# Nanobody swaps against a Vibrio HicB family antitoxin

The target is a HicB family antitoxin from a Vibrio type II toxin-antitoxin system, possibly just one domain of it.

Target sequence: MKIRFPIAIERGNANEVWGVVVPELVGCYSAGDSYDDALVMAKEAIETMCEVLNEEGKDIPEPSRIDDHIDGPDWSGWLWAYVEIET

Starting nanobody, numbered sequentially rather than by an antibody scheme: QVQLQESGGGLVQAGGSLRLSCTVSGRISIAAAMGWFRQAAGKGREFVAAMLWNFGGTYHTDSVKGRFTISKDSAKNTMYLQMNSLKPEDTAVYYCAHKRGIVRLSSPEEYVNWGQGTQVTVSS

A model of the two together, with the target as the first chain:
Amino acid sequence: MKIRFPIAIERGNANEVWGVVVPELVGCYSAGDSYDDALVMAKEAIETMCEVLNEEGKDIPEPSRIDDHIDGPDWSGWLWAYVEIET
Amino acid sequence: QVQLQESGGGLVQAGGSLRLSCTVSGRISIAAAMGWFRQAAGKGREFVAAMLWNFGGTYHTDSVKGRFTISKDSAKNTMYLQMNSLKPEDTAVYYCAHKRGIVRLSSPEEYVNWGQGTQVTVSS
Repeated sequence: MKIRFPIAIERGNANEVWGVVVPELVGCYSAGDSYDDALVMAKEAIETMCEVLNEEGKDIPEPSRIDDHIDGPDWSGWLWAYVEIET
Repeated sequence: QVQLQESGGGLVQAGGSLRLSCTVSGRISIAAAMGWFRQAAGKGREFVAAMLWNFGGTYHTDSVKGRFTISKDSAKNTMYLQMNSLKPEDTAVYYCAHKRGIVRLSSPEEYVNWGQGTQVTVSS
């Protein structure tokens, strides 16, 4: 089953890491050395979090949409993408 | 507006312990980090520890690892710095600070709100 989560990305500069948070998944964050690396690291972080939720017998939250967040006051200057995982 | 106030500083003997508190008023963004910095006389502000407010994760500079622990009490909107095995070189004014974002946590210029500071003095 494929699930697609929105991710928020804190832009990195030269020689700086890019940060990623997943609004629906408390405790799910990652960092990458580039935009593309941040997407890869986010996919791995989400997969790990979903495995933990399954092991604890908890439901995986229903994914939201980027439009649910992008205009909120917390996210000025952040980039957005979707990351798909296979469960 | 985020406002920060430190407390819990004081004079302590080397080897002693102290717990600093940082009370936060105002709204903290979902992707915020909180940090502790310190400034010894005649020096710049140096990174001590930081935490991601909502996403988890704590970070400590090497010289305090194993001795200092950053934590929070979400119900009280308060961040703590538990300082154990204190050394005279830990003497400084300690500041709590807030930034939006989850990276570059050791860079004081990334932080947008600062407390007034609390003095910690460790005697030999």

All structures and binding outcomes here were predicted by computation, and none was measured.

## 1. A31M

The CDR1 swap A31M ranked far worse than the starting design. The binder's alanine had rested against the target's loop residues W75 and W78, whereas the methionine mutant could not be placed reliably on the target. The space beside those rings probably suited a methyl group and left little room for a long side chain.

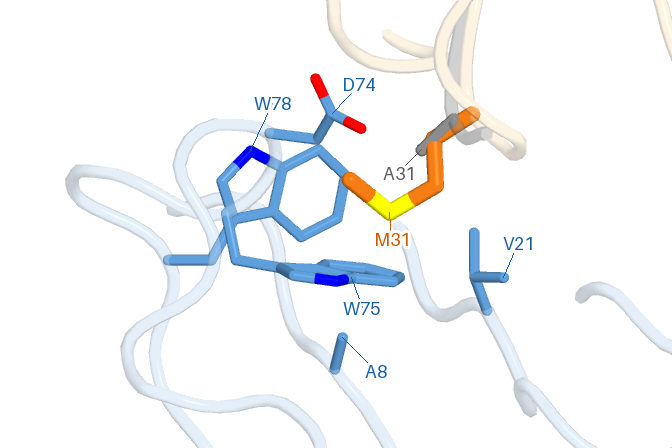
A31M beside target V21, D74, W75 and W78, with the old side chain in gray, the new one in orange and target residues in blue. These views use one predicted model apiece and draw its polar contacts as dashes; the text goes by what most predictions agree on, which may be fewer bonds.

## 2. V103R

V103R, in CDR3, ranked worse than the starting design. The valine had hydrogen-bonded through its backbone to target E10 while lying against E10 and V17. With arginine, no dependable binding arrangement emerged. A positive charge might seem suited to the nearby glutamate, but the site appeared to prefer a compact, nonpolar side chain.

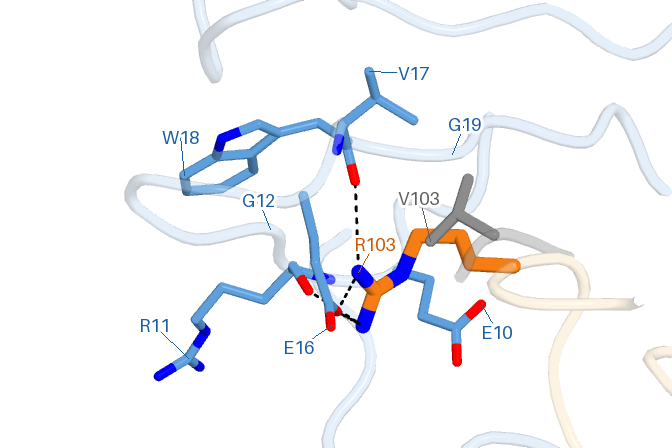
V103R with target E10, R11, E16, V17 and G19.

## 3. R104K

Swapping the next CDR3 residue, R104K, left the ranking about the same. Arginine had formed salt bridges with target E10 and E16 and hydrogen bonds to the backbone of target R11 and V17. Lysine only leaned against E16. The arginine's polar network therefore seemed to add little net benefit, and the starting design remained the working design.

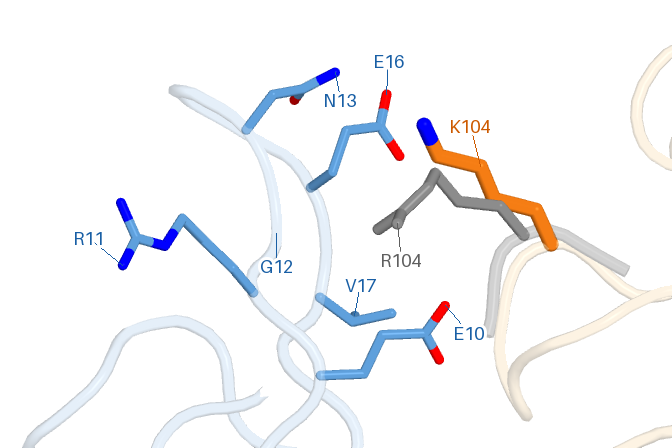
R104K with target E10, R11, E16 and V17.

## 4. R104Y

The R104Y mutant also ranked level with the working design and was not kept. Tyrosine lay against target V17 in place of the arginine's salt bridges and hydrogen bonds. Binder K99 also lost its salt bridge to target E10, and binder S29 its contact with target D74. That so much could go without penalty suggested these charge pairs were not individually decisive, perhaps because water competes well for charged groups.

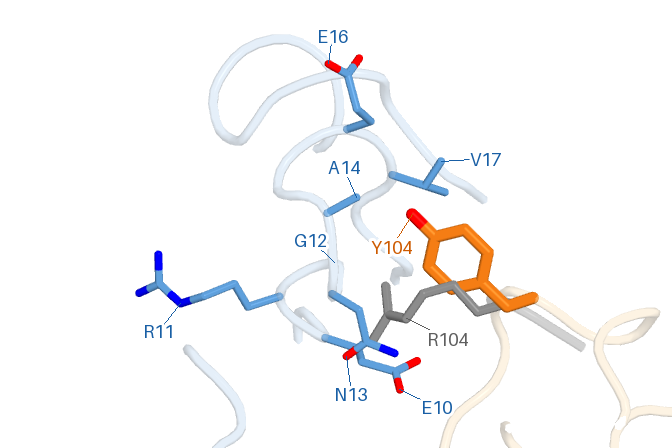
R104Y with target E10, R11, E16 and V17.

## 5. R100N

R100N, in CDR3, ranked better and became the working design. Both arginine and asparagine only grazed target E10, and the visible gain lay elsewhere, with binder I102 now meeting target W78. A shorter, neutral side chain may have helped the loop settle, but the contacts did not clearly explain the improvement.

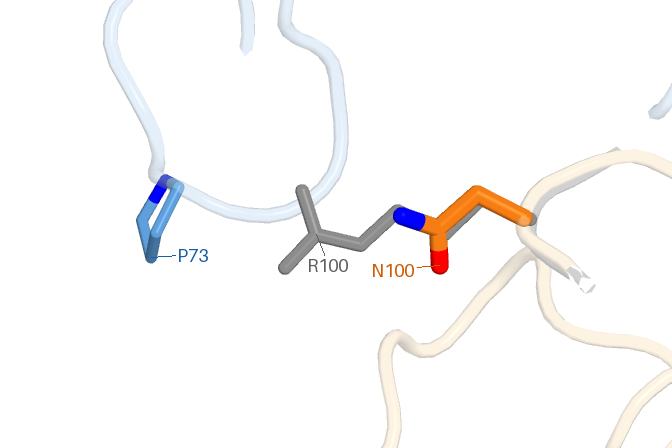
R100N near target P73.

## 6. N54L

In CDR2, N54L ranked about the same as the working design, so asparagine stayed. Either side chain only brushed target V26, apparently too lightly for leucine's greater hydrophobicity to count. In CDR3, binder V103 gained contact with target G19 while binder I102 left target W78.

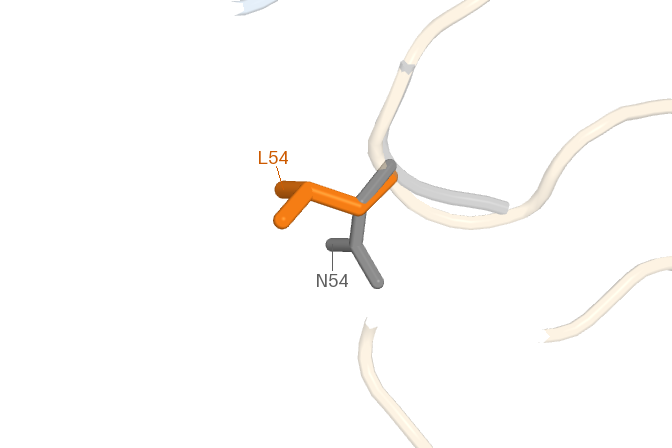
N54L, with no target residue near enough to be drawn.

## 7. R104K

Made this time alongside N100, R104K again produced no real change in rank and was set aside. Lysine gave up the arginine's salt bridges to target E10 and E16 and hydrogen-bonded to the backbone of target R11. Binder I102 traded target W78 for Y29, and binder V103 reached target G19. The result supported reading position 104 as tolerant.

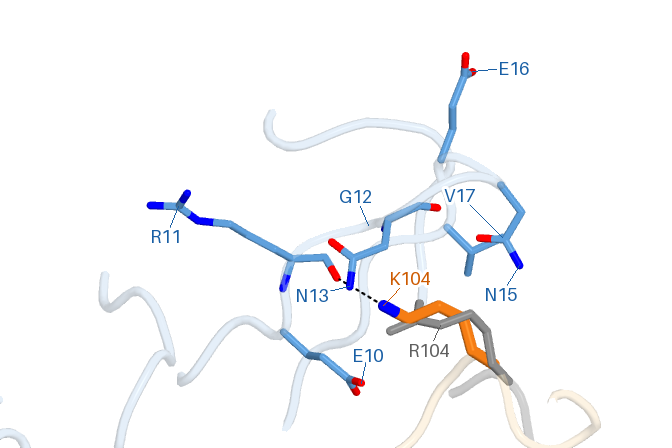
R104K with target E10, R11, G12, E16 and V17.

## 8. G101T

The CDR3 mutant G101T ranked far worse than the working design. Glycine had made only glancing contact with target E10 and W78, yet threonine left the complex without a credible arrangement. Glycine can fit tight spaces and adopt backbone angles that a branched residue resists. Either property could have mattered just before binder I102 and V103, whose backbones bonded to target E10.

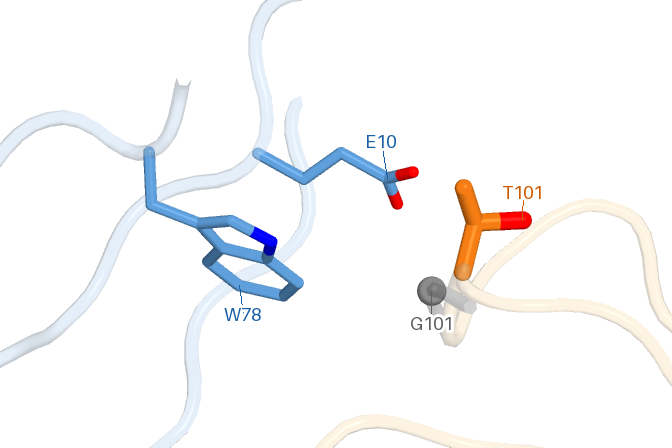
G101T with target E10 and W78.

## 9. Y59T

With Y59T, in CDR2, the ranking held roughly steady and the working design was unchanged. The binder's tyrosine had skimmed target Y29, and threonine had no lasting contact with the target, so the ring seemed peripheral. As with N54L, binder V103 gained target G19 and binder I102 lost target W78, a shift that appeared to matter little.

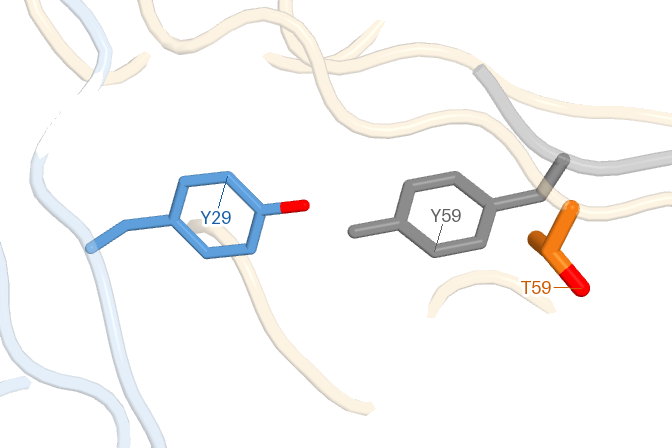
Y59T with target Y29.

## 10. K99Y

K99Y, near the start of CDR3, ranked far worse. Lysine had formed a salt bridge with target E10, while the tyrosine mutant found no reliable placement. The lost charge pair was unlikely to be the whole cause, since R104Y had broken it without penalty. A broad, rigid ring may have fitted poorly where a slender, flexible chain had been.

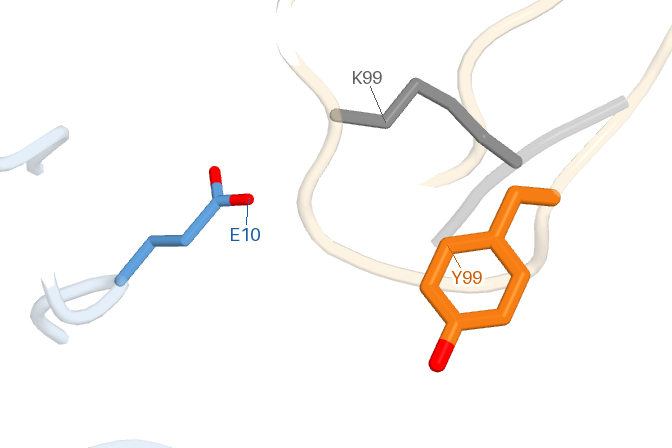
K99Y, laid onto the earlier design's pose, with target E10.

## 11. F55W

Enlarging a CDR2 ring with F55W gave a mutant that ranked better, and it was carried forward with N100. Phenylalanine had lain against target V21, V26 and Y29. Tryptophan kept those contacts and extended to G27 and C28, in the loop leading into the Y29 strand. This added reach plausibly outweighed the loss of binder S29's packing against target D74.

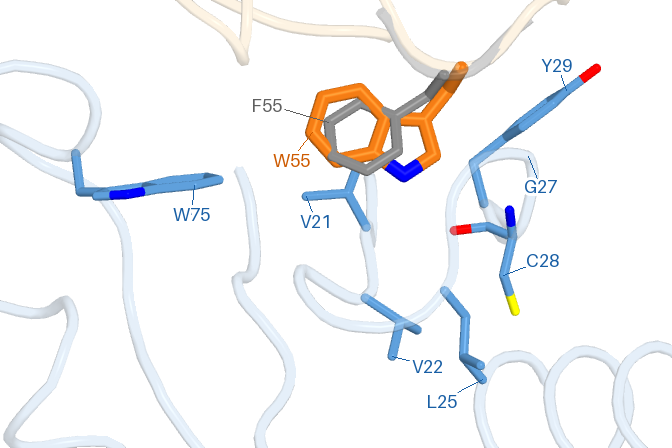
F55W with target V21, G27, C28 and Y29.

## 12. W55I

W55I ranked worse than the tryptophan-bearing working design. Isoleucine still met target V21 and Y29 but no longer reached V26, G27 or C28. Binder S29 also exchanged a hydrogen bond to target D74 for simple packing. Hydrophobicity alone seemed insufficient at position 55 when the side chain fell short of the target's loop.

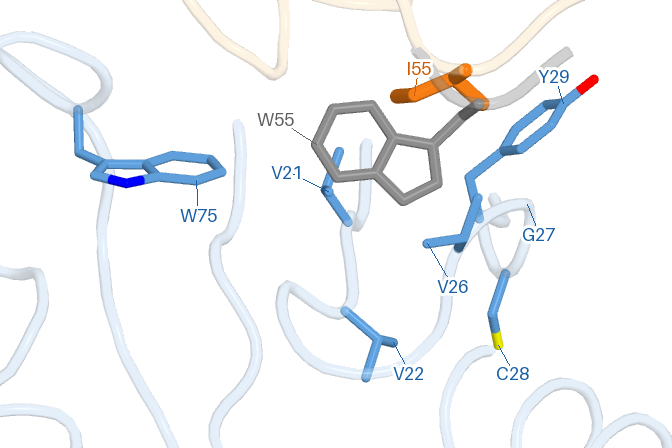
W55I with target V21, V26, G27, C28 and Y29.

## 13. W55Q

The W55Q mutant ranked better, and glutamine replaced tryptophan in the working design. Of the ring's broad contact, it retained only target Y29, but it added a hydrogen bond to the backbone of target G27. Binder S29 shifted as it had with isoleucine, so that shift could not account for the difference.

Tryptophan and glutamine both engaged G27, while phenylalanine and isoleucine did not. Reaching this loop thus seemed more important than size, and an amide is well suited to pairing with its backbone.

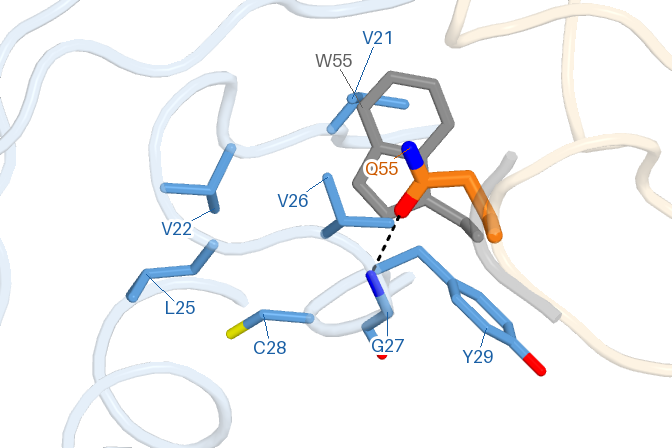
W55Q with target V21, V26, G27, C28 and Y29.

## 14. K99F

K99F ranked far worse than the working design. As with tyrosine, the lysine that had paired with target E10 gave way to a ring, and no trustworthy complex was predicted. Because phenylalanine lacks a hydroxyl, the shared difficulty was probably aromatic bulk, possibly compounded by the missing charge.

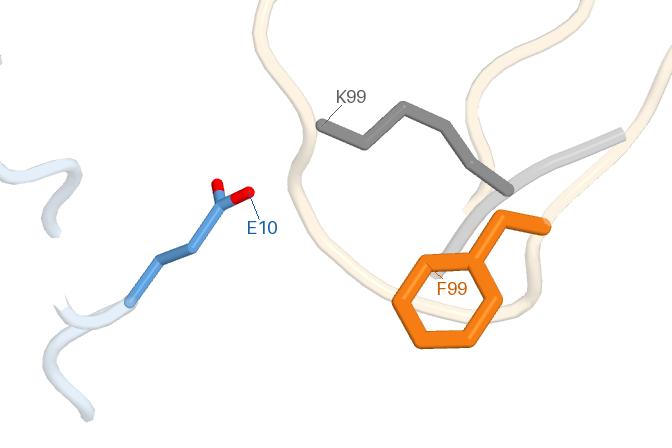
K99F, laid onto the earlier design's pose, with target E10.

## 15. V103R

On the design carrying Q55 and N100, V103R ranked far worse. Arginine kept the backbone hydrogen bond to target E10, formed salt bridges with E10 and E16, and bonded to the backbone of R11, but lost valine's contact with V17 and G19. Binder K99 and R104 lost their own bridges to target E10, and binder N100 lost a hydrogen bond it had by then formed with the backbone of target D74.

New contacts from binder I30, N54 and Q55, to target P23, G27 and V21 respectively, did not compensate. The arginine seemed to displace existing charge pairs while sacrificing a close nonpolar fit.

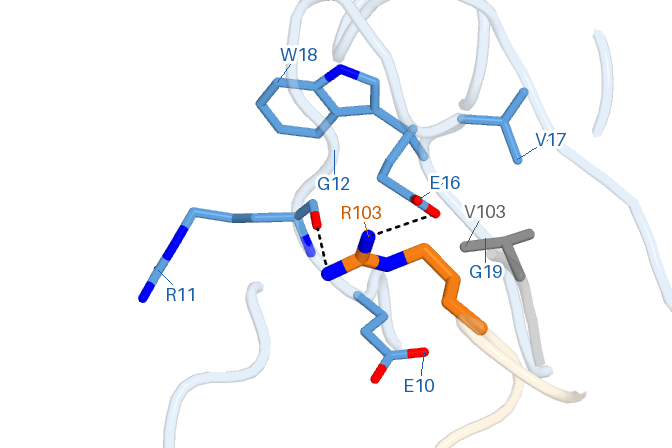
V103R with target E10, R11, E16, V17 and G19.

## 16. I102F

I102F, in CDR3, also ranked far worse. Isoleucine had lain along target strand residues G19, V20 and V21 and against Y29. Phenylalanine kept V21, Y29 and the backbone bond to E10, but lost G19 and V20. Binder V103 left target G19 too, and binder N100 and R104 lost hydrogen bonds to the backbones of target D74 and R11. Although binder I30 gained target V21, P23 and V26, the ring had probably unseated CDR3 from the strand.

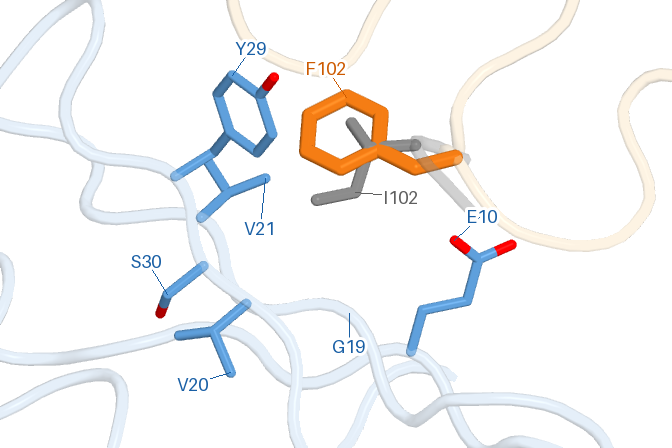
I102F with target E10, G19, V20, V21 and Y29.

## 17. I28L/I30F/M34L/G57S

The combined mutant I28L/I30F/M34L/G57S ranked better, and all four swaps were kept. In CDR1, binder I30 had rested only on target W75. Phenylalanine spread across V21, V22, P23, V26 and W75, a nonpolar patch suited to a flat ring, and its backbone hydrogen-bonded to target D74. In CDR2, G57 had hardly met target Y29, whereas serine both touched it and hydrogen-bonded to it. Binder positions 28 and 34 had no consistent target contact before or after.

Nearby, binder A31 traded target W75 for V21, binder N54 settled against target V26, and binder Q55 moved its hydrogen bond from the backbone of target G27 to that of V26. F30 and S57 offered the most visible explanations, but no swap was tested alone, so none could be given the credit.

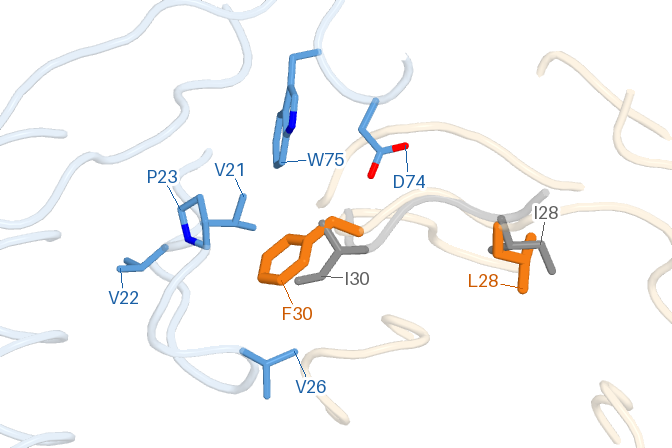
I30F and I28L with target V21, V22, P23, V26, D74 and W75.

## The best design and what the target wants

The best design overall carried I28L/I30F/M34L/W55Q/G57S/R100N as its accumulated swaps, with position 55 having begun as phenylalanine. It ranked far better than the start, and its interface was predicted with confidence.

Final sequence: QVQLQESGGGLVQAGGSLRLSCTVSGRLSFAAALGWFRQAAGKGREFVAAMLWNQGSTYHTDSVKGRFTISKDSAKNTMYLQMNSLKPEDTAVYYCAHKNGIVRLSSPEEYVNWGQGTQVTVSS

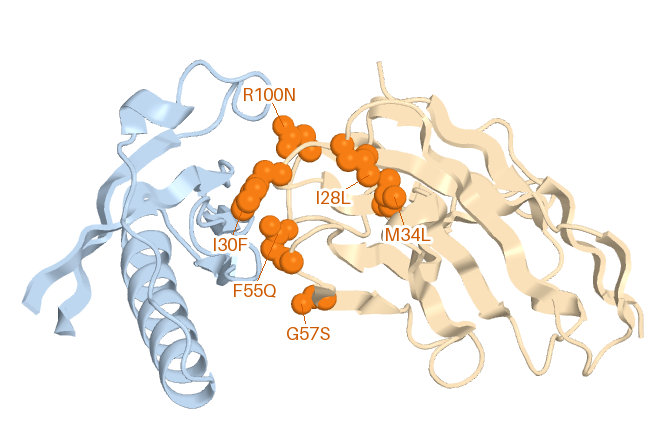
The final complex, with the target in pale blue, the binder in pale orange and the side chains that differ from the start as orange spheres.

The predictions favored a closely fitted CDR3. Binder I102 and V103 bonded to target E10 through their backbones and laid branched, nonpolar side chains over the stretch from target V17 to V21. Glycine was preferred at binder position 101, lysine over aromatics at 99, and asparagine over arginine at 100, where it ended up contacting target D74 and W78.

In CDR2, the predictions favored a side chain at 55 that reached the target's V26–G27 loop, with glutamine the best tried, while binder L52 and S57 also met target Y29. In CDR1, they favored a small A31 beside target W78. An aromatic F30 over the patch between target V21 and W75 belonged to the best design, though it and S57 were supported only as part of a combination. Binder positions 54, 59 and 104 tolerated the swaps tried.

The swaps to avoid were those adding bulk at binder positions 31, 101 and 102, rings at 99, or arginine at 103. Despite the target's acidic E10 and E16, the predictions favored a snug shape and backbone hydrogen bonds over extra salt bridges.